Q: What is the target, and where does the binder sit on it?

A: It is RelE, the toxin of a bacterial toxin-antitoxin module. The binder, a nanobody, lies along its N-terminal strand and the neighbouring helices. Every structure and outcome here is a computed prediction, untested by experiment.

Q: The target sequence is: MRELLVSTLFKKDMKRAAKRGKDPAKLDRIINKIVAKEPLEFRHRPHRLSGDWTPCWECHIEPDWLLIWDEDEESVTLVRTGTHSDLFD

The starting nanobody, numbered sequentially rather than by an antibody scheme, is: DVQLVESGGGLVQPGGSLRLSCAASGRTSSLKSMGWFRQAPGKEREFIGAILLESGLRYYAVSEKGRFTISRDNSKNTLYLQMNSLRPEDTAVYYCAASTSPSIFSRILGYAYWGQGTLVTVSS

Here is the predicted structure of the unmutated complex.
């Protein structure tokens, strides 16, 4: 079983999402699949990011609620979560 | 009702190691996760890592990668924190916490139970 790493910034992001009424259970289900190397459903549109975000992945928990993570054989690192505006503006 | 008691704190030299223990007692069957936090003087309480009790999934703050390891005894009533390569900035009161939530992000839901803490001082 791979380990999960959580950044301080991700924790802050998650507090913001919760304050906005976002359901953490949606995020938990996606994280469990990523840790288990199970495919995400099509609606989450997982893809690689480029530029300064390389080699991170991104998916959509909801249309405007994103998860950014990095992974290797031993661990998954939760990097950021939030809206497009939170993360890219 | 659940009670958590930390032990194993003390004075250690930089570069040294300590293992903290957290004994859980009472109605422990409802617990779904346990974790470790610390609070240094003048700072906010800081997450170290946790374990989901059913799955055994361990998760850690990135800043503690590779130095700290969470484990538990087979009875599932005792949680451990192995701390290696200790530095003066690791000086803090270390707290054990437990939750009835299986969520990875239990701090948003609030940990239901907290120990009294054990002081770790890293100094020459």
């Amino acid at each position: 079983m791979r380990e999960l790493l959580v950044s301080t910034l991700f924790k802050k992001d998650m507090k913001r999402a919760a304050k906005r009424g976002k359901d953490p259970a949606k995020l938990d289900r996606i994280i469990n699949k990523i840790v288990a190397k199970e495919p995400l459903e099509f609606r989450h549109r997982p893809h690689r990011l480029s530029g300064d975000w390389t080699p991170c992945w991104e998916c959509h928990i909801e249309p405007d609620w994103l998860l950014i993570w990095d992974e290797d054989e031993e661990s998954v690192t939760l990097v950021r979560t939030g809206t497009h505006s939170d993360l890219f503006d | 009702d659940v009670q958590l008691v930390e032990s194993g704190g003390g004075l250690v030299q930089p570069g040294g190691s300590l293992r903290l223990s957290c004994a859980a007692s009472g109605r422990t069957s409802s617990l779904k996760s346990m974790g470790w936090f610390r609070q240094a003087p003048g700072k906010e309480r800081e997450f170290i890592g946790a374990i989901l009790l059913e799955s055994g999934l361990r998760y850690y703050a990135v800043s503690e990668k590779g130095r700290f390891t969470i484990s538990r005894d087979n009875s599932k009533n005792t949680l451990y924190l192995q701390m290696n390569s200790l530095r003066p900035e690791d000086t803090a009161v270390y707290y054990c916490a437990a939750s009835t939530s299986p969520s990875i992000f239990s701090r948003i839901l609030g940990y239901a139970y907290w120990g009294q803490g054990t002081l770790v001082t890293v100094s020459s």

Taking the best design so far as the reference, what does the binder mutation Ile104→Tyr do?

A: Ile104, in CDR3, rests on the target's Leu4 and Ile31. The mutation is expected to hurt, so isoleucine stays. Tyrosine keeps both contacts and adds hydrogen bonds to the target's Asp28 and Asn32, so the contacts alone don't explain the loss.

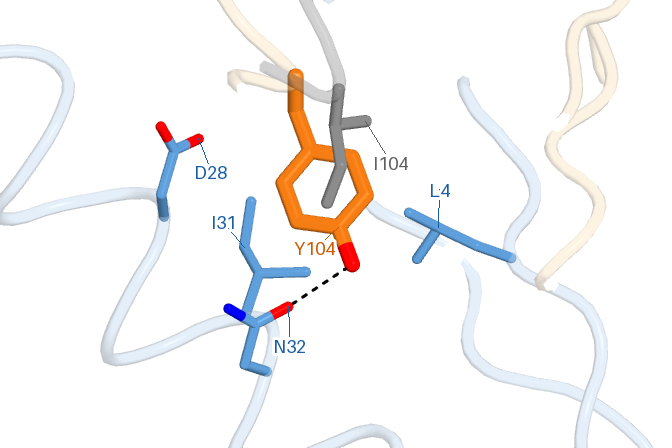
Ile104→Tyr, with the old side chain gray, the new one orange, and target Leu4, Asp28, Ile31 and Asn32 blue. Only one of the repeated predictions is pictured each time, with dashes for its possible hydrogen bonds; the text follows the consensus of the predictions, so the two can differ.

Q: What about Tyr59→Leu?

A: Tyr59, in CDR2, touches the target's Leu4. This mutant is a better predicted binder and becomes the reference. Leucine reaches the target's Val6 too, and may fit this nonpolar strand surface better in the present setting.

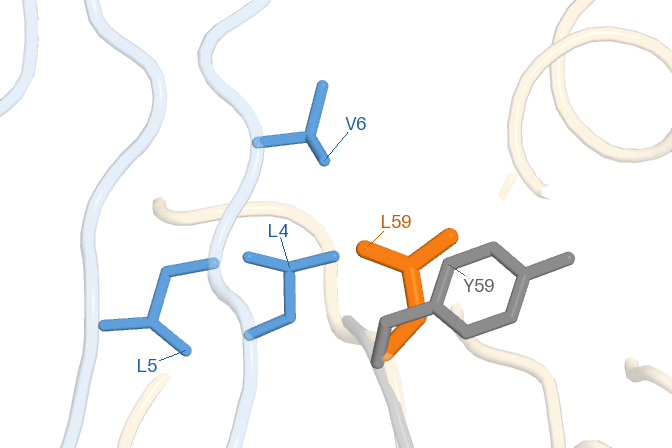
Tyr59→Leu beside target Leu4, Leu5 and Val6.

Q: And Ser103→Tyr?

A: Ser103, in CDR3, hydrogen-bonds to the target's Asp28. The mutation is predicted to be neutral and is not kept. The ring lies against the target's Ala25 and Asp28, perhaps making up for the lost bond.

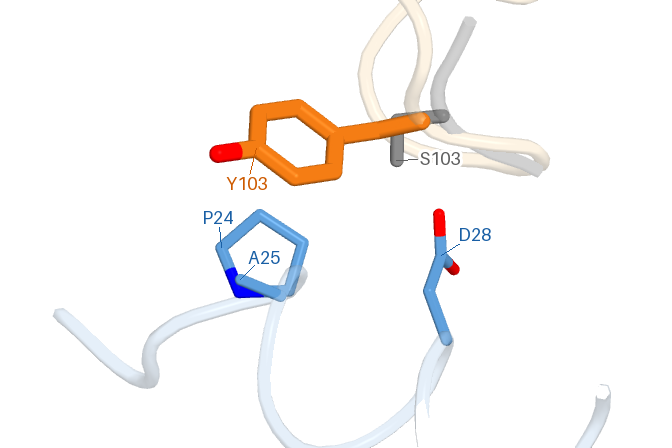
Ser103→Tyr near target Pro24, Ala25 and Asp28.

Q: What happens with Tyr111→Gln?

A: Tyr111, in CDR3, has no lasting contact with the target. The mutation is predicted to be beneficial and is carried forward. Glutamine makes no contact either, but binder Glu44 gains a salt bridge to target Lys15, and binder Leu109 meets target Met14. That suggests an indirect effect on how the loop sits.

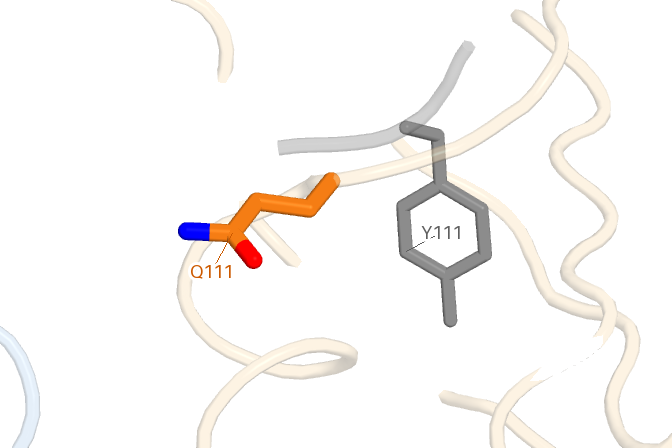
Tyr111→Gln, with no target residue close enough to draw.

Q: What if Leu59→Tyr now restores the original residue?

A: Leu59 sits against the target's Leu4. The mutant is far less likely to bind, by the model, so leucine stays. Tyrosine still touches Leu4, but the bridge from binder Glu44 to target Lys15 disappears. In this background the larger ring may shift the binder.

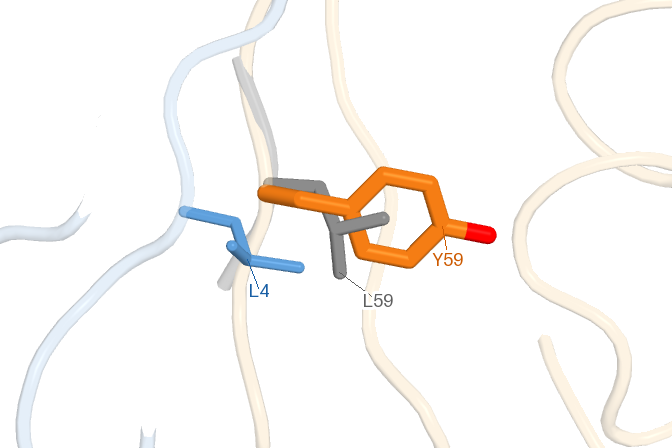
Leu59→Tyr beside target Leu4.

Q: How does Leu57→Val + Arg58→Tyr + Ile104→Asn + Leu109→Trp fare?

A: In CDR2, Leu57 touches target Met1, while Arg58 forms a salt bridge with target Glu3 and a backbone hydrogen bond with Leu4. In CDR3, Ile104 contacts target Leu4, Asp28 and Ile31, and Leu109 covers target Met14 and Lys15. The set is predicted to weaken binding greatly and is dropped. The nanobody adopts a different pose: Val57 meets target Leu9, Tyr58 pairs with target Thr8, Asn104 grazes target Pro55, and Trp109 lies on target Glu3 and Ser75. No single mutation can be blamed.

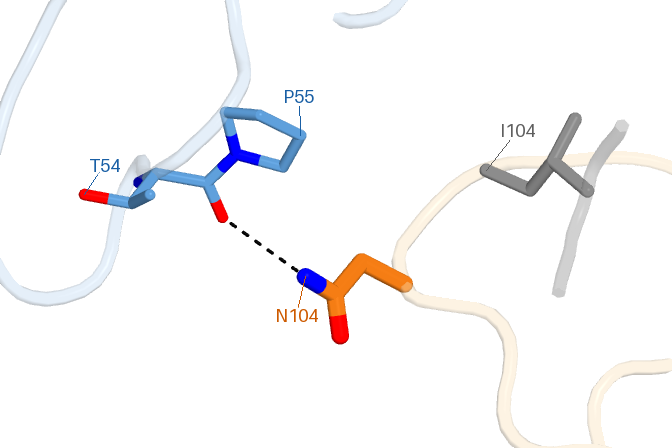
Ile104→Asn near target Thr54 and Pro55, with the old binder laid onto the new pose.

Q: What does Ser29→Phe do?

A: Ser29, in CDR1, is off the interface. Predicted binding is about unchanged, and the reference stands. Phenylalanine doesn't engage the target either, which probably explains why.

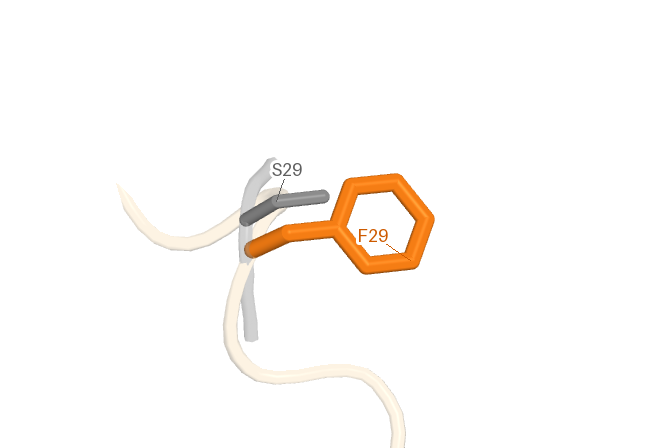
Ser29→Phe, with no target residue within drawing range.

Q: And Lys32→Asn?

A: Lys32, also in CDR1, has no stable partner on the target. The mutation is predicted to be deleterious and is discarded. Asparagine has no partner either, so the contacts offer no explanation.

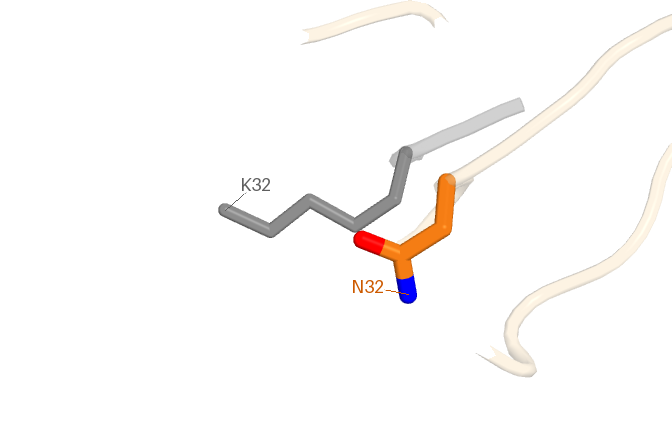
Lys32→Asn, with no target residue near enough to show.

Q: What about Ser103→Arg?

A: This replaces the serine that hydrogen-bonds to target Asp28. The mutant is a far poorer predicted binder, and serine stays. The model cannot place it reliably, so no new contacts can be trusted. Arginine might seem to suit an aspartate, and tyrosine's tolerance argues against bulk alone as the problem. Its charge or reach may be at fault.

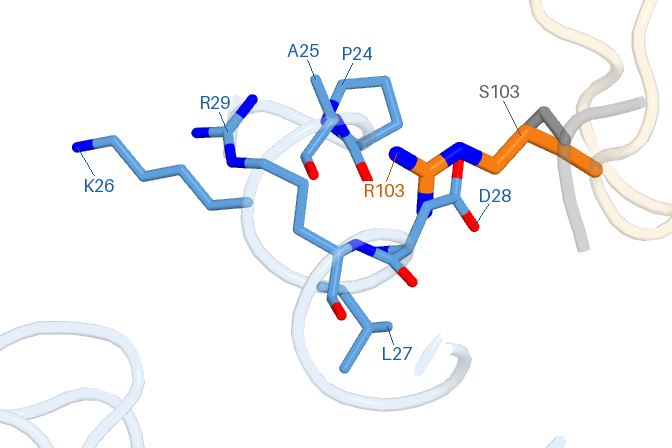
Ser103→Arg laid onto the earlier pose, near target Pro24, Lys26, Asp28 and Arg29.

Q: How does Arg58→Glu compare?

A: Arg58 pairs with the charge of target Glu3 and the backbone of target Leu4. The mutation is expected to hurt and is not adopted. The backbone bond survives, but two negative side chains now sit close together, probably turning attraction into repulsion.

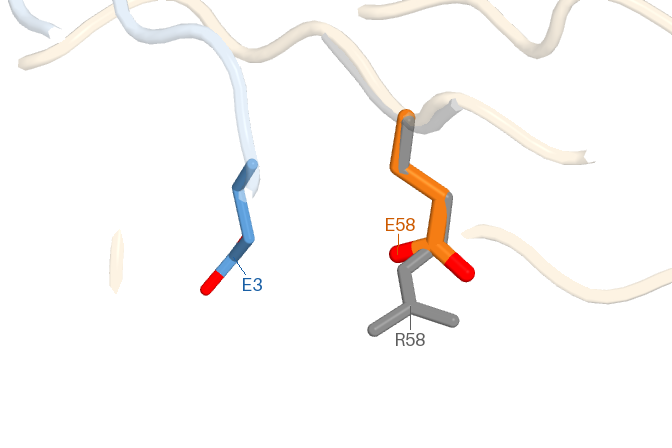
Arg58→Glu beside target Glu3.

Q: And Leu109→Arg?

A: Leu109 lies on the target's helical residues Met14 and Lys15. The mutant is less likely to bind, by the model, so leucine remains. Arginine finds no lasting contact, the binder's Glu44 salt bridge goes, and binder Phe105 shifts from target Ala18 and Pro24 to Phe10 and Ile31. A positive charge plausibly suits a methionine and lysine surface poorly.

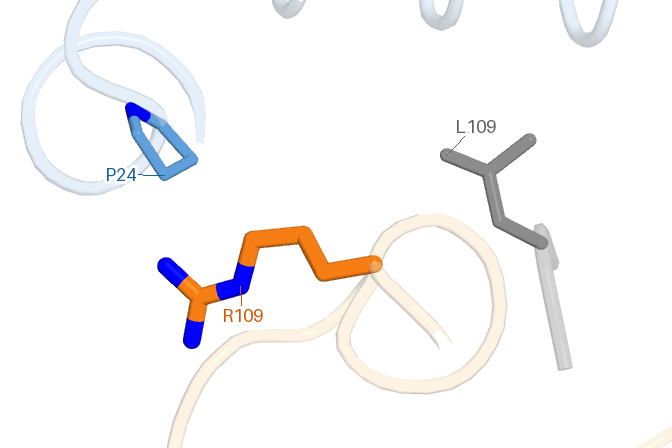
Leu109→Arg with target Pro24, the old binder laid onto the new pose.

Q: What comes of Leu31→Ile + Leu52→Asn + Leu59→Tyr + Arg107→Leu?

A: Leu59 touches target Leu4; the others, in CDR1, CDR2 and CDR3 respectively, have no persistent contacts. The combination is predicted to strengthen binding and becomes the reference. Of the new residues only Tyr59 engages the target, spanning its Leu4, Val6 and Leu78. Binder Phe105 gains target Phe10 and Ile31, and binder Leu109 gains target Ala18. The binder loses its Glu44 salt bridge, Tyr60's contact with target Leu5, and Ile104's backbone bond to target Asp28. Since tyrosine alone is strongly disfavored in the same reference, its companions probably change its fit or outweigh its cost.

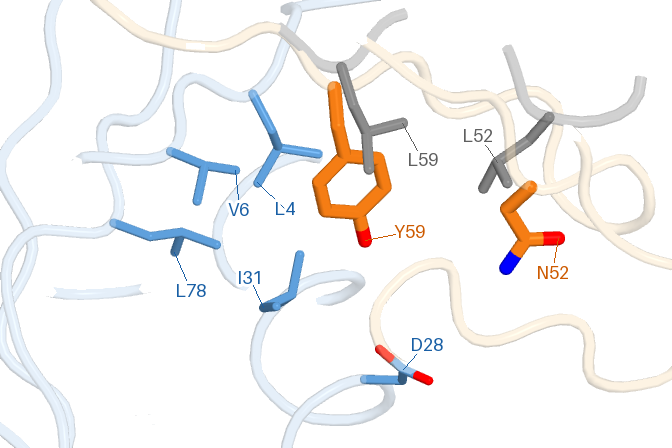
Leu59→Tyr and Leu52→Asn with target Leu4, Val6, Asp28, Ile31 and Leu78.

Q: What does Phe105→Leu do?

A: Phe105, in CDR3, nestles among the target's Phe10, Met14, Leu27 and Ile31. The mutation is predicted to be deleterious, so the ring stays. Leucine trades target Ile31 for Pro24, and binder Phe47 and Tyr59 lose target Val6, though other contacts form. The smaller side chain probably fills this hydrophobic pocket less well.

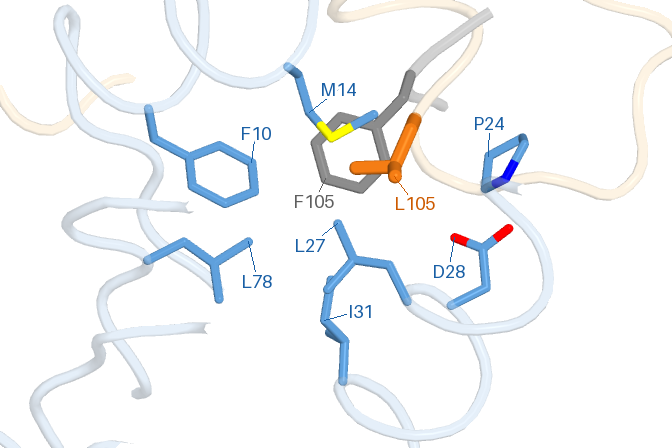
Phe105→Leu among target Phe10, Met14, Pro24, Leu27 and Ile31.

Q: How about Ile31→Leu + Lys32→Tyr + Asn52→Leu + Gln111→Asp?

A: None of these binder residues holds a target contact. Together the mutations are predicted to be neutral, and the reference is unchanged. The replacements also stay off the target. Binder Ile104 gains target Asp28 and Ile31, while Ser103 loses its hydrogen bond and Tyr59 loses target Val6, so the changes may cancel.

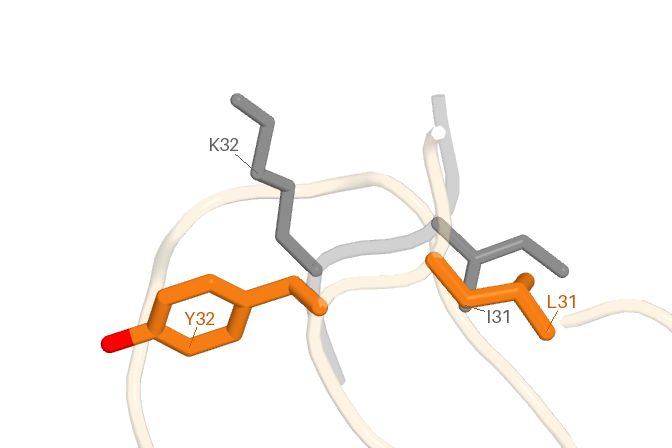
Ile31→Leu and Lys32→Tyr, with no target residue close enough to appear.

Q: And Asn52→Leu + Ile104→Leu + Ser106→Arg + Gln111→Tyr?

A: In the reference, none of these consistently touches the target, Ile104 included. The mutant is a poorer predicted binder and is set aside. Only Leu104 makes contact, with target Met14 and, through its backbone, Asp28. Binder Phe105 leaves target Phe10 and gains Ala18 and Pro24, while binder Phe47 and Tyr59 lose target Val6. That rearrangement may be the cost, but no one mutation is isolated.

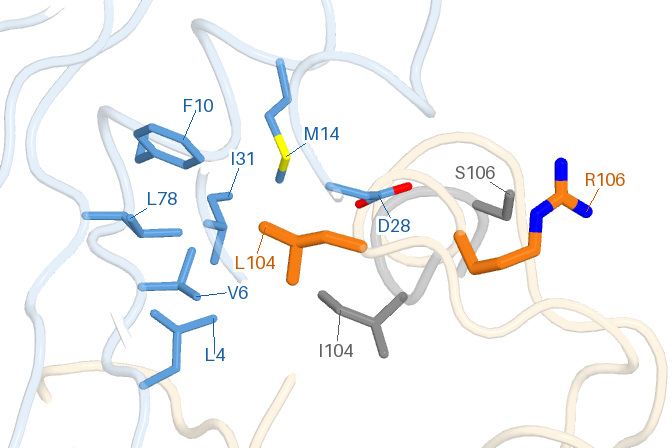
Ile104→Leu and Ser106→Arg with target Val6, Phe10, Met14, Asp28 and Ile31.

Q: What happens with Tyr59→Asp?

A: Tyr59 covers the target's Leu4, Val6 and Leu78. The mutation is predicted to weaken binding, and tyrosine stays. Aspartate keeps only Leu4, and binder Phe47 loses target Val6, although binder Ile104 gains contacts. A short, charged side chain is probably a poor cover for this nonpolar patch.

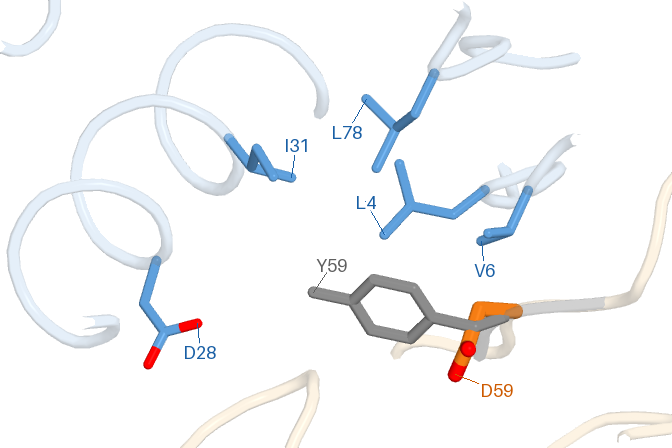
Tyr59→Asp with target Leu4, Val6, Asp28, Ile31 and Leu78.

Q: What about Lys32→Tyr + Asn52→Gly + Ser99→Asp + Ser106→Leu?

A: These residues, spread over all three CDRs, have no regular target partners. The set is expected to hurt and is not kept. Tyr32 brushes target Asp28 and Leu106 meets target Pro24, while Gly52 and Asp99 make no contact. Binder Ser103 and Phe105 gain contacts, but Phe47 loses target Val6 and Leu109 loses target Ala18. Those losses may matter, though the individual effects cannot be separated.

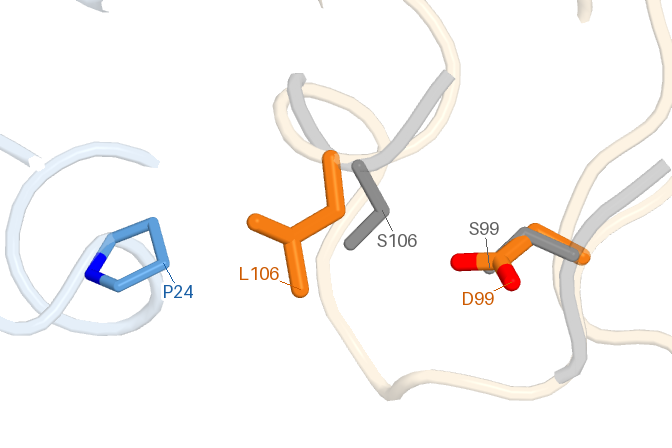
Ser106→Leu and Ser99→Asp with target Pro24.

Q: Which design is best overall?

A: The one carrying Leu31→Ile + Leu52→Asn + Arg107→Leu + Tyr111→Gln, with position 59 back at tyrosine. It is a far better predicted binder than the start, with a confidently modelled interface. None of the four changed residues steadily touches the target, so their benefit is presumably indirect.

Its sequence is: DVQLVESGGGLVQPGGSLRLSCAASGRTSSIKSMGWFRQAPGKEREFIGAINLESGLRYYAVSEKGRFTISRDNSKNTLYLQMNSLRPEDTAVYYCAASTSPSIFSLILGQAYWGQGTLVTVSS

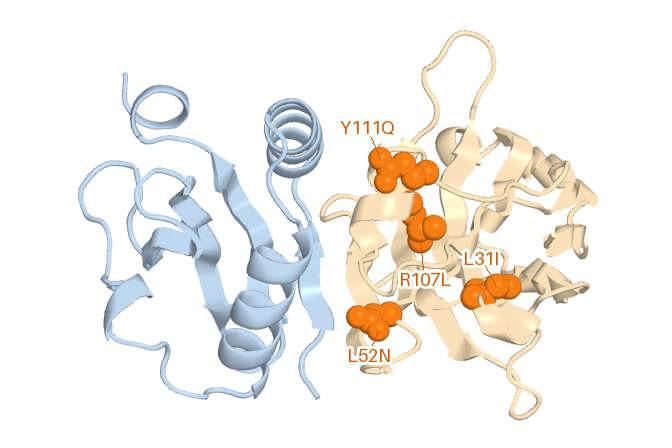
The final complex, with the target pale blue, the binder pale orange, and side chains that differ from the start as orange spheres.

Q: So what does this target want from a binder?

A: The predictions favor backbone pairing of binder Arg58, Tyr60 and Val62 with the target's strand at Leu4 and Val6, flanked by binder Phe47, Leu57 and Lys65. They favor a positive charge at 58, facing target Glu3, and a hydrophobic residue at 59, leucine or tyrosine depending on the surrounding sequence.

Against the helices, they favor an aromatic ring at binder position 105, leucine at 109 and isoleucine over tyrosine at 104. Serine at 103 bonds to target Asp28, with tyrosine tolerated. They disfavor acids at 58 or 59, arginine at 103 or 109, and asparagine at 32. Extra contacts alone do not ensure better predicted binding, and residues off the interface can move it either way.